# Reading the interface between a minibinder and an LTXXQ motif family protein

The surface this binder covers is mostly helical, with methionines and aromatic side chains set among many arginines and glutamines. It belongs to an LTXXQ motif family protein from Bacteroidota, and the binder is a helical miniprotein of 86 residues.

Target sequence: MIAPIAVAIGLLSFSSTYAQRGDTAAMRQRQEAMMKKMTEDLKLTSVQVDSLTAIQKEFQPKMRDIFMDQSLSREDKQAKIQPLNEERNKRIQAALGDDLYKKYQQWMEDNRPMRRQQ

Starting binder: SDLEEILALIAQLFDILPEELPEMVRKIARAIKRAGLEEGIKAAEWLIEILEIMLENAQKGERDDIREELEELREIYRELKREADS

In silico complex, binder last:
Amino acid sequence: MIAPIAVAIGLLSFSSTYAQRGDTAAMRQRQEAMMKKMTEDLKLTSVQVDSLTAIQKEFQPKMRDIFMDQSLSREDKQAKIQPLNEERNKRIQAALGDDLYKKYQQWMEDNRPMRRQQ
Amino acid sequence: SDLEEILALIAQLFDILPEELPEMVRKIARAIKRAGLEEGIKAAEWLIEILEIMLENAQKGERDDIREELEELREIYRELKREADS
């Protein structure tokens, strides 16, 4: 499971059934490749990979619903997003342990997906 | 409507991979430019808000990518506002 920015806020998506299953074979292959690379580089166990996947599935729709809620002001959205993001990061830290979590954070910085070619 | 199309594209931001973000933001920007001025300005404001909140919560290695998309979108927004004022 990939967690850069959108990564930063839960843009990593398995939120749409259609996005996961039908027309998104290329997207799924890219996600699998990045997860494979992260797993190899960090030597993640299958339990750790399953935990990261489950965490992303729990938090992504919560964040999407906040961002898309037009009744919330910008300040309200930030006030709701910030603690969710902090909780997600704490869950990831618990799943990996402190040392591996530091390596995970560095891995994310070293493997920035959008600007590696520039 | 143009606005409904743009909102649907914005919602798709939450279904894409991180490496797809620049392409999706560019697709949304093209739809904003084609919309009526009032709808385009409104959609640009909403997308800028989303990206600003994302930036406030981004990890160190993620910030430069978001800033680049924000700069492009802010320029589009300024152009639309100038056109609306003329």

All structures and binding changes described here come from computation, with no laboratory measurement. Each design makes one or two replacements in the current lead, the best binder up to that point.

## 1. E62A

Introduced into the starting binder, E62A produces no net change in predicted binding. Glu62, in the binder's fourth helix, rests against target Pro4, whereas alanine only grazes target Arg112. The proline contact seems to be worth little, and the starting binder remains the current lead.

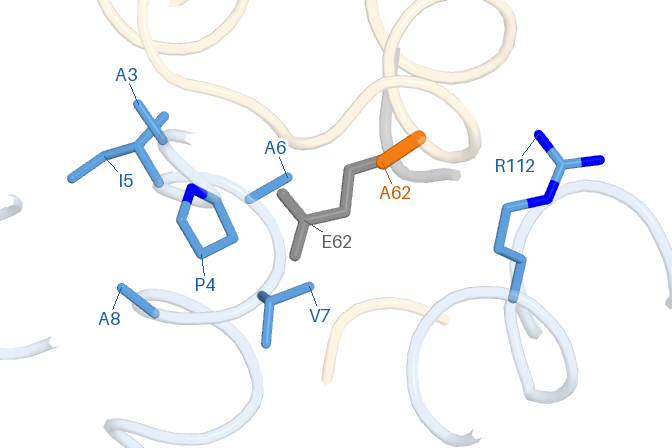
E62A, with the old side chain in gray, the new one in orange, and target residues including Pro4 and Arg112 in blue. Dashes in these pictures mark polar contacts in a single prediction; the description keeps to bonds found in a majority of the models.

## 2. G61F

The G61F variant is predicted to gain affinity. Binder Gly61 offers only a backbone hydrogen bond to target Arg112, while phenylalanine reaches target Ile2, Gln105, Met108 and Glu109. Binder Gln59 also gains a hydrogen bond to target Gln105, although binder Asp65 loses its salt bridge to target Arg115. The ring probably helps by burying surface that glycine cannot cover. G61F is carried forward.

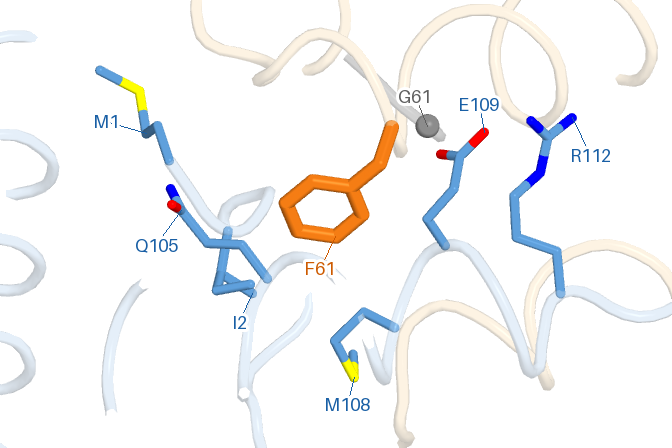
G61F beside target Ile2, Gln105, Met108, Glu109 and Arg112.

## 3. E49Y+I50Y

Given E49Y+I50Y, the variant is expected to bind far more weakly than the current lead. In the binder's third helix, Glu49 touches target Arg74 and pairs with Lys77, while binder Ile50 lies against target Phe67. The variant cannot be placed reliably on the target, so its contacts are unknown. Lost charge pairing and added bulk are both plausible causes, and neither replacement is kept.

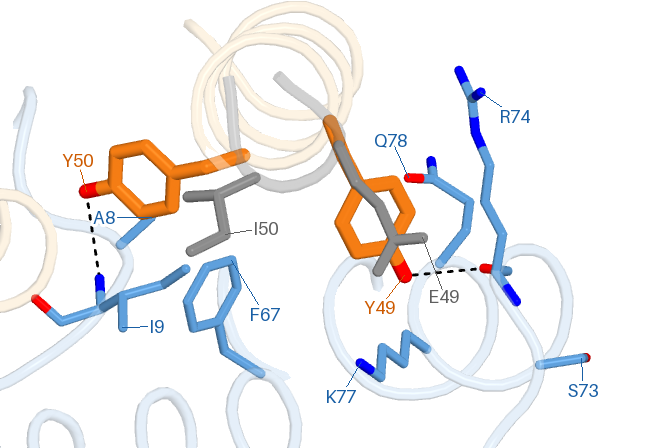
E49Y+I50Y with target Phe67, Arg74, Lys77 and Gln78.

## 4. I50S+E62W

In the current lead, I50S+E62W produces a loss in computed binding. Binder Ser50 still meets target Phe67, and binder residue 62 trades target Ala3 for Val7. The binder shifts, and its Gln59 loses the hydrogen bond to target Gln105. A small polar serine may cover a phenyl ring poorly, but the two replacements cannot be judged separately. Both are dropped.

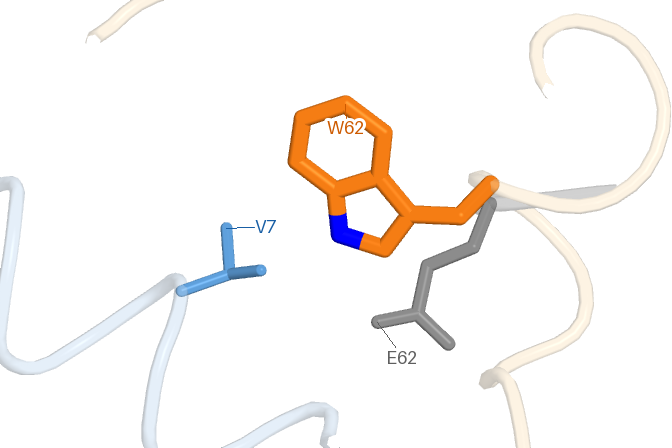
E62W near target Val7, with the old binder laid onto the new pose.

## 5. P18F+N57Y

The P18F+N57Y variant is predicted to lose a great deal of affinity. Binder Pro18 sits in a loop, skimming target Ile5 and Ala6. Binder Asn57 makes a hydrogen bond to target Gln78 and a backbone hydrogen bond to Asn85. No dependable arrangement emerges for the variant. Loosening the loop or crowding the polar site could each be responsible, and the pair is discarded.

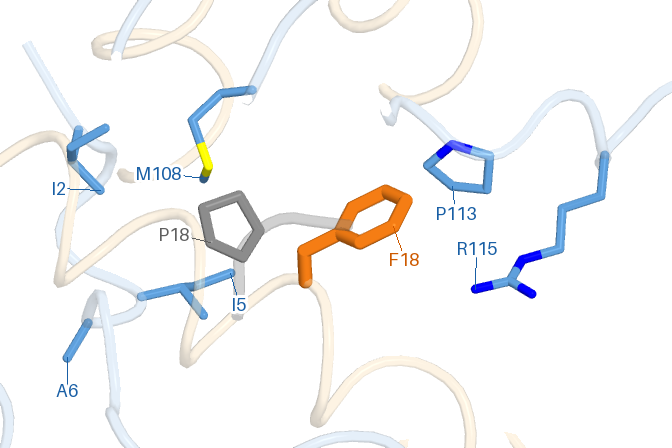
P18F near target Ile5, Ala6, Met108 and Pro113, with the variant laid onto the earlier pose.

## 6. E20Q+E23Y

With E20Q+E23Y, the variant is expected to surpass the current lead in binding. In the binder's second helix, residue 20 goes from brushing target Met27 and Arg30 to brushing Met27 and Gln31. Binder residue 23 exchanges a salt bridge with target Arg30 for packing against Met27. Aromatic rings generally suit methionine, but the gain belongs to the pair, and both replacements are carried forward.

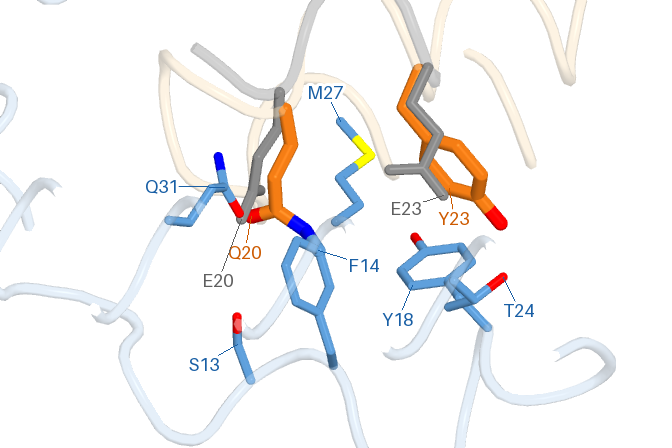
E20Q+E23Y near target Tyr18, Met27 and Gln31, with the old binder laid onto the new pose.

## 7. I16L

Introducing I16L leaves modelled binding about where it was. Binder Ile16 lies just within reach of target Gln56 and Gln60. Leucine instead settles against target Met27, and binder Leu17 picks up target Met35. These new contacts bring no evident benefit, so Ile16 stays.

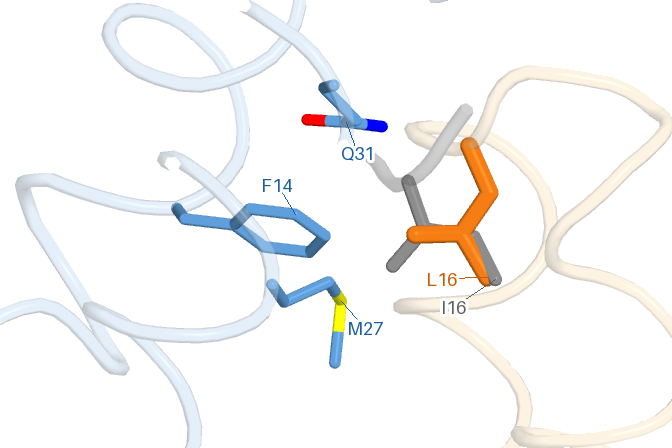
I16L near target Phe14, Met27 and Gln31, with the old binder laid onto the new pose.

## 8. E19F+W46F

The E19F+W46F variant gains predicted affinity. In the binder's loop, Glu19 touches target Met34, while phenylalanine also reaches Trp107 and Met108. Binder Phe46 keeps the tryptophan's contacts with target Met68 and Gln70. Binder Leu17 and Gln20 add hydrogen bonds to target Gln31 and Arg30, respectively. A nonpolar ring plausibly suits the methionine and tryptophan patch better than a carboxylate does, though neither replacement is tested alone. Both join the current lead.

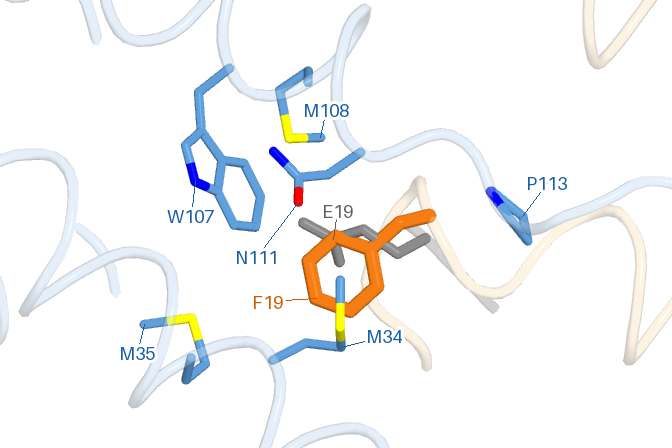
E19F among target Met34, Met35, Trp107 and Met108, with the old binder laid onto the new pose.

## 9. L17Q+F19L

Given L17Q+F19L, the variant is expected to equal the current lead in binding. Binder Gln17 touches target Gln31 and Met34 and hydrogen-bonds to Gln56, in place of the backbone bond to Gln31. Binder Leu19 retains target Met34, Trp107 and Met108 and adds Asn111 and Pro113. The patch may accept either hydrophobic side chain, unless the two replacements offset each other. Neither is adopted.

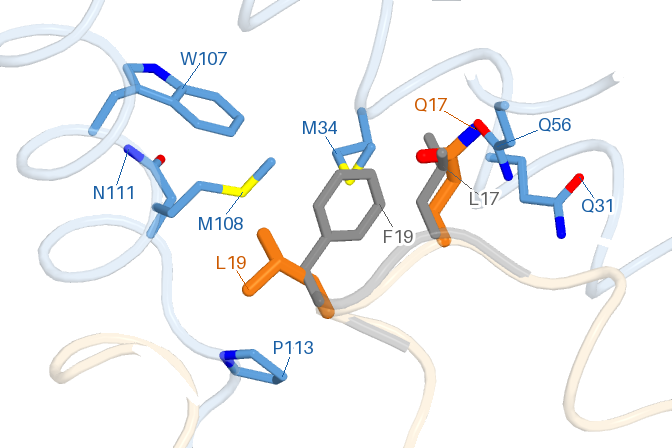
L17Q+F19L with target Gln31, Met34, Gln56, Trp107 and Met108.

## 10. F61I

Placed in the current lead, F61I produces a large loss in predicted binding. Isoleucine keeps target Met108 and Glu109 but no longer reaches Gln105, and binder Glu68 loses its salt bridge with target Arg112. Hydrophobicity alone appears insufficient: a broad, flat ring probably spans this stretch of helix better than a short, branched side chain. Phe61 stays.

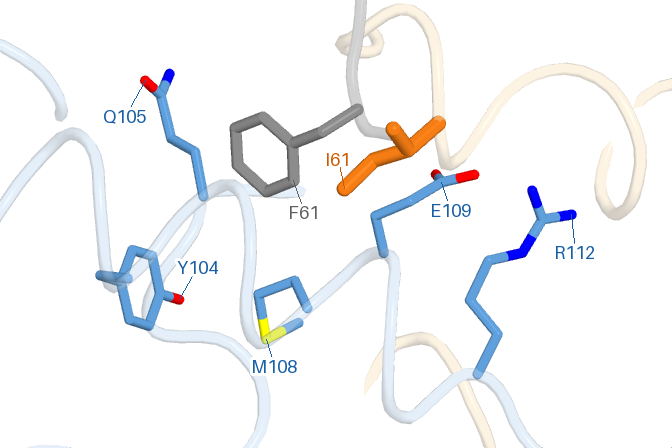
F61I facing target Tyr104, Gln105, Met108, Glu109 and Arg112.

## 11. Q59M

The Q59M variant is computed to lose affinity. From a binder loop, Gln59 hydrogen-bonds to target Asn89, Tyr101 and Gln105, whereas methionine makes only glancing contact with Gln105. The side chains are similar in size, so the loss likely reflects the missing amide, which can both donate and accept hydrogen bonds. Gln59 is retained.

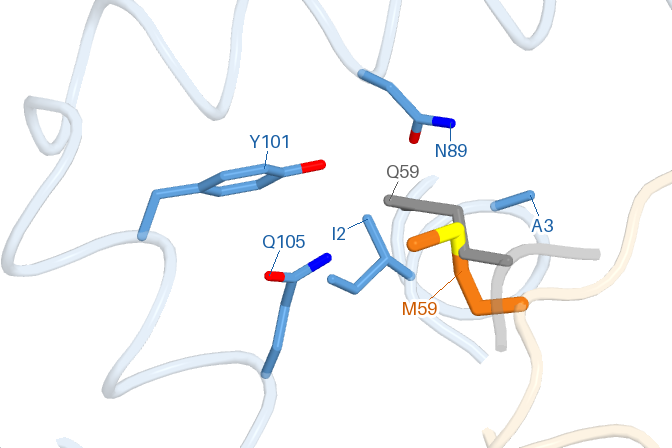
Q59M with target Asn89, Tyr101 and Gln105.

## 12. F46D+E56D

With F46D+E56D, binding is expected to match that of the current lead. Binder Asp46 gives up target Met68 and hardly reaches Gln70, while binder Asp56 preserves the salt bridge to target Arg74. An aromatic residue at position 46 seems dispensable, although new packing elsewhere, such as binder Ile53 against target Gln78, may compensate. The current lead is unchanged.

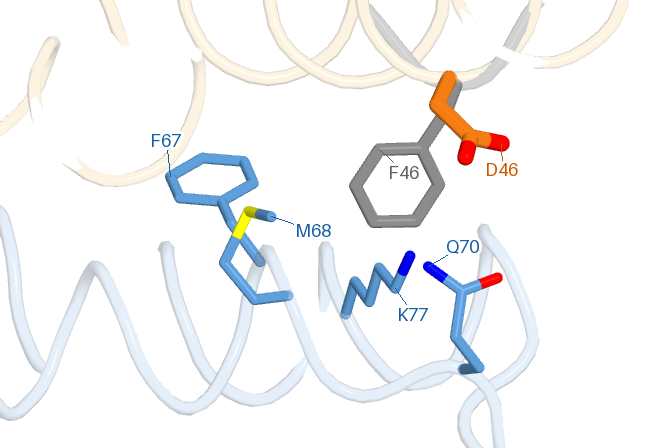
F46D near target Phe67, Met68, Gln70 and Lys77.

## 13. Q20G+N57S

Introduced together, Q20G+N57S produce no net change in modelled binding. Binder Gly20 loses the glutamine's contacts with target Met27, Arg30 and Gln31. Binder Ser57 lets go of target Gln78 but touches Gln82 and hydrogen-bonds to Asn85. A small polar residue may be enough at position 57, and Gln20 does not look essential here. The pair is not carried forward.

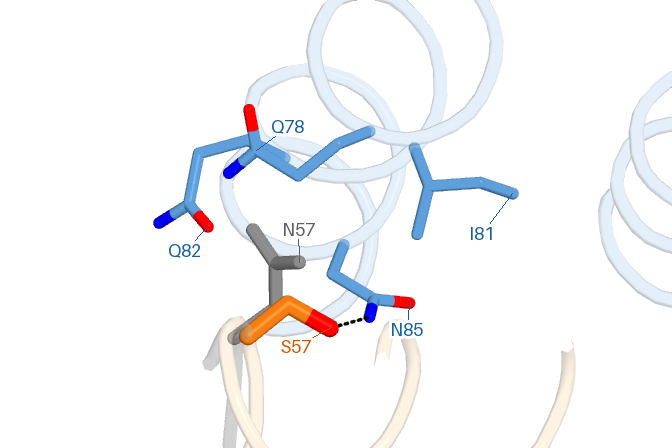
N57S beside target Gln78, Ile81, Gln82 and Asn85.

## 14. I50Y

The I50Y variant is predicted to lose affinity. Tyrosine still meets target Phe67, but binder Met54 loses contact with that ring, and binder Ile10 parts from target Met68. The larger side chain may disturb its neighbours' packing, so Ile50 stays. The loss is smaller than in design 3, suggesting that E49Y also contributes there, although the backgrounds differ.

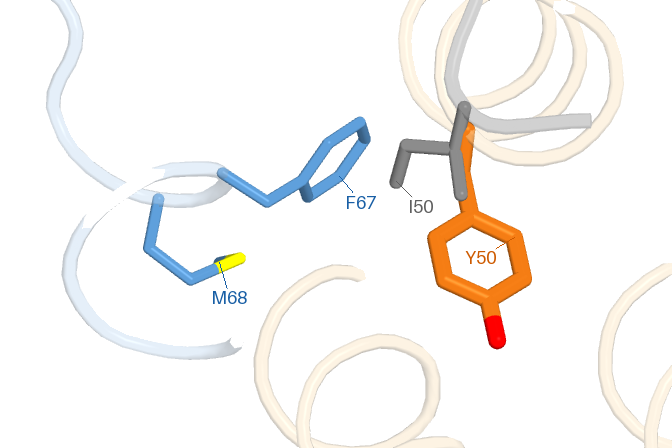
I50Y with target Phe67 and Met68.

## 15. L17R+F61I

Given L17R+F61I, the variant is expected to fall far short of the current lead in binding. Binder Arg17 rests on target Gln31 without the former backbone hydrogen bond. Binder Ile61 touches target Gln105 and Glu109 but misses Met108, again covering less than the ring does. F61I alone causes a large predicted loss in design 10, so it could account for this one. Both replacements are dropped.

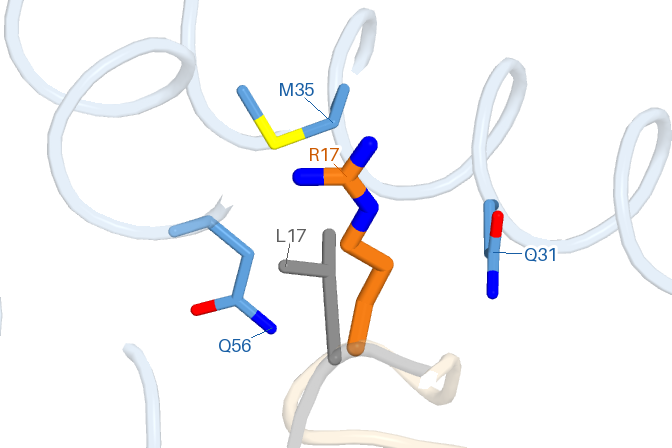
L17R near target Gln31, Met35 and Gln56.

## 16. Y23E

Restoring the starting residue through Y23E produces no net change in computed binding. Glutamate keeps the contact with target Met27 and forms a salt bridge with Arg30, which loses its hydrogen bond to binder Gln20. Tyrosine therefore seems unnecessary in this background, leaving the source of the gain in design 6 unresolved. The current lead keeps Tyr23.

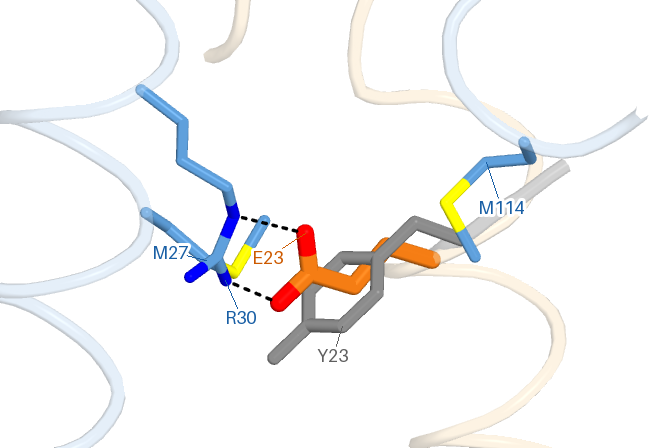
Y23E with target Met27, Arg30 and Met114.

## 17. V25A

The V25A variant is predicted to gain affinity. Neither valine nor alanine at this position in the binder's second helix makes lasting contact with the target, so direct contacts do not explain the result. Elsewhere, binder Ile16 gains a backbone hydrogen bond to target Gln31, and binder Phe19 and Pro22 reach target Arg115 and Arg116, respectively. The smaller side chain may let the helix and adjoining loop settle differently. V25A is carried forward.

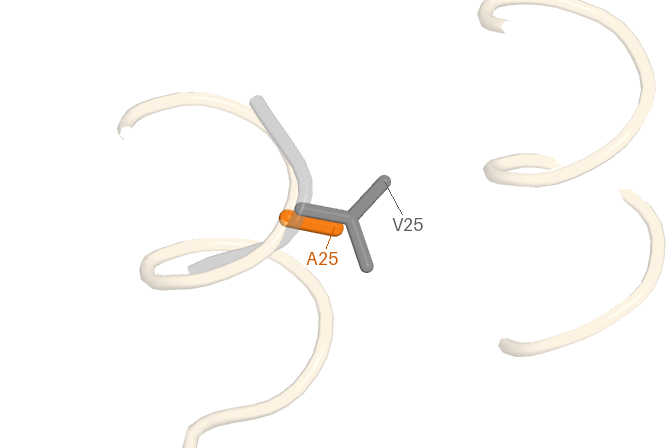
V25A, with no target residue close enough to be drawn.

## 18. E52Y+F61L

With E52Y+F61L, the variant is expected to bind much more weakly than the current lead. Binder Tyr52 stays against target Arg74 but cannot form the salt bridge. Binder Leu61 keeps target Glu109 and makes a backbone hydrogen bond to Arg112, while losing Tyr104, Gln105 and Met108. This fits a preference for the ring at position 61, though the lost charge pair may also matter. Neither replacement is kept.

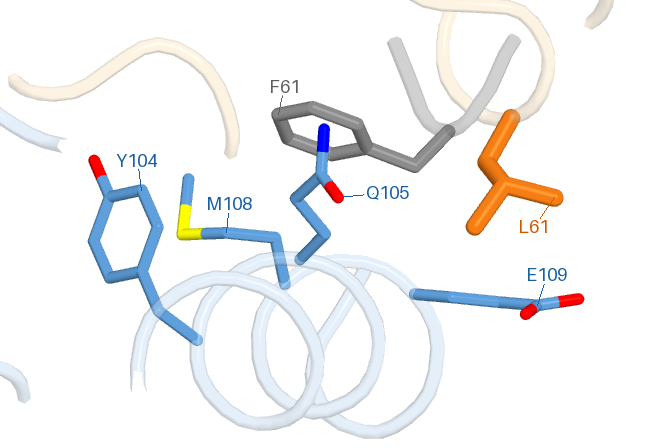
F61L facing target Tyr104, Gln105, Met108 and Glu109.

## What the target asks of a binder

The best binder overall is design 17, which carries E19F+E20Q+E23Y+V25A+W46F+G61F and is predicted to bind far better than the start.

Final binder: SDLEEILALIAQLFDILPFQLPYMARKIARAIKRAGLEEGIKAAEFLIEILEIMLENAQKFERDDIREELEELREIYRELKREADS

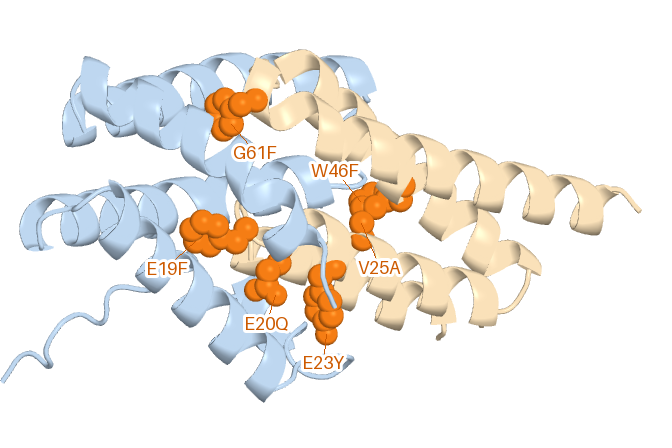
The whole final complex, with the target in pale blue, the binder in pale orange, and side chains that differ from the start as orange spheres.

The predictions favor nonpolar cover at three sites. The clearest case is phenylalanine at binder position 61, spanning target Tyr104, Gln105, Met108 and Glu109. Binder position 19 appears to suit phenylalanine, or perhaps leucine, against target Met34, Trp107 and Met108. At binder position 50, isoleucine fares best against target Phe67, which also meets the untested binder residues Phe14, Ile53 and Met54.

Around these sites, the predictions favor an amide at binder position 59 for target Tyr101 and Gln105, and probably a small polar residue at position 57 for target Asn85. Acidic side chains complement the target's positive charges: binder Glu49 and Glu52 pair with target Lys77 and Arg74, and the binder's fourth helix pairs with target Arg112, Arg115 and Arg116. Binder positions 20, 23 and 46 look tolerant, and alanine is preferred to valine at position 25, away from the interface.

The predictions argue against removing the ring at binder position 61, removing the amide at 59, or putting tyrosine at 50. Serine at 50 and aromatic residues at 18, 49, 52, 57 and 62 also call for caution, although that evidence comes only from paired replacements.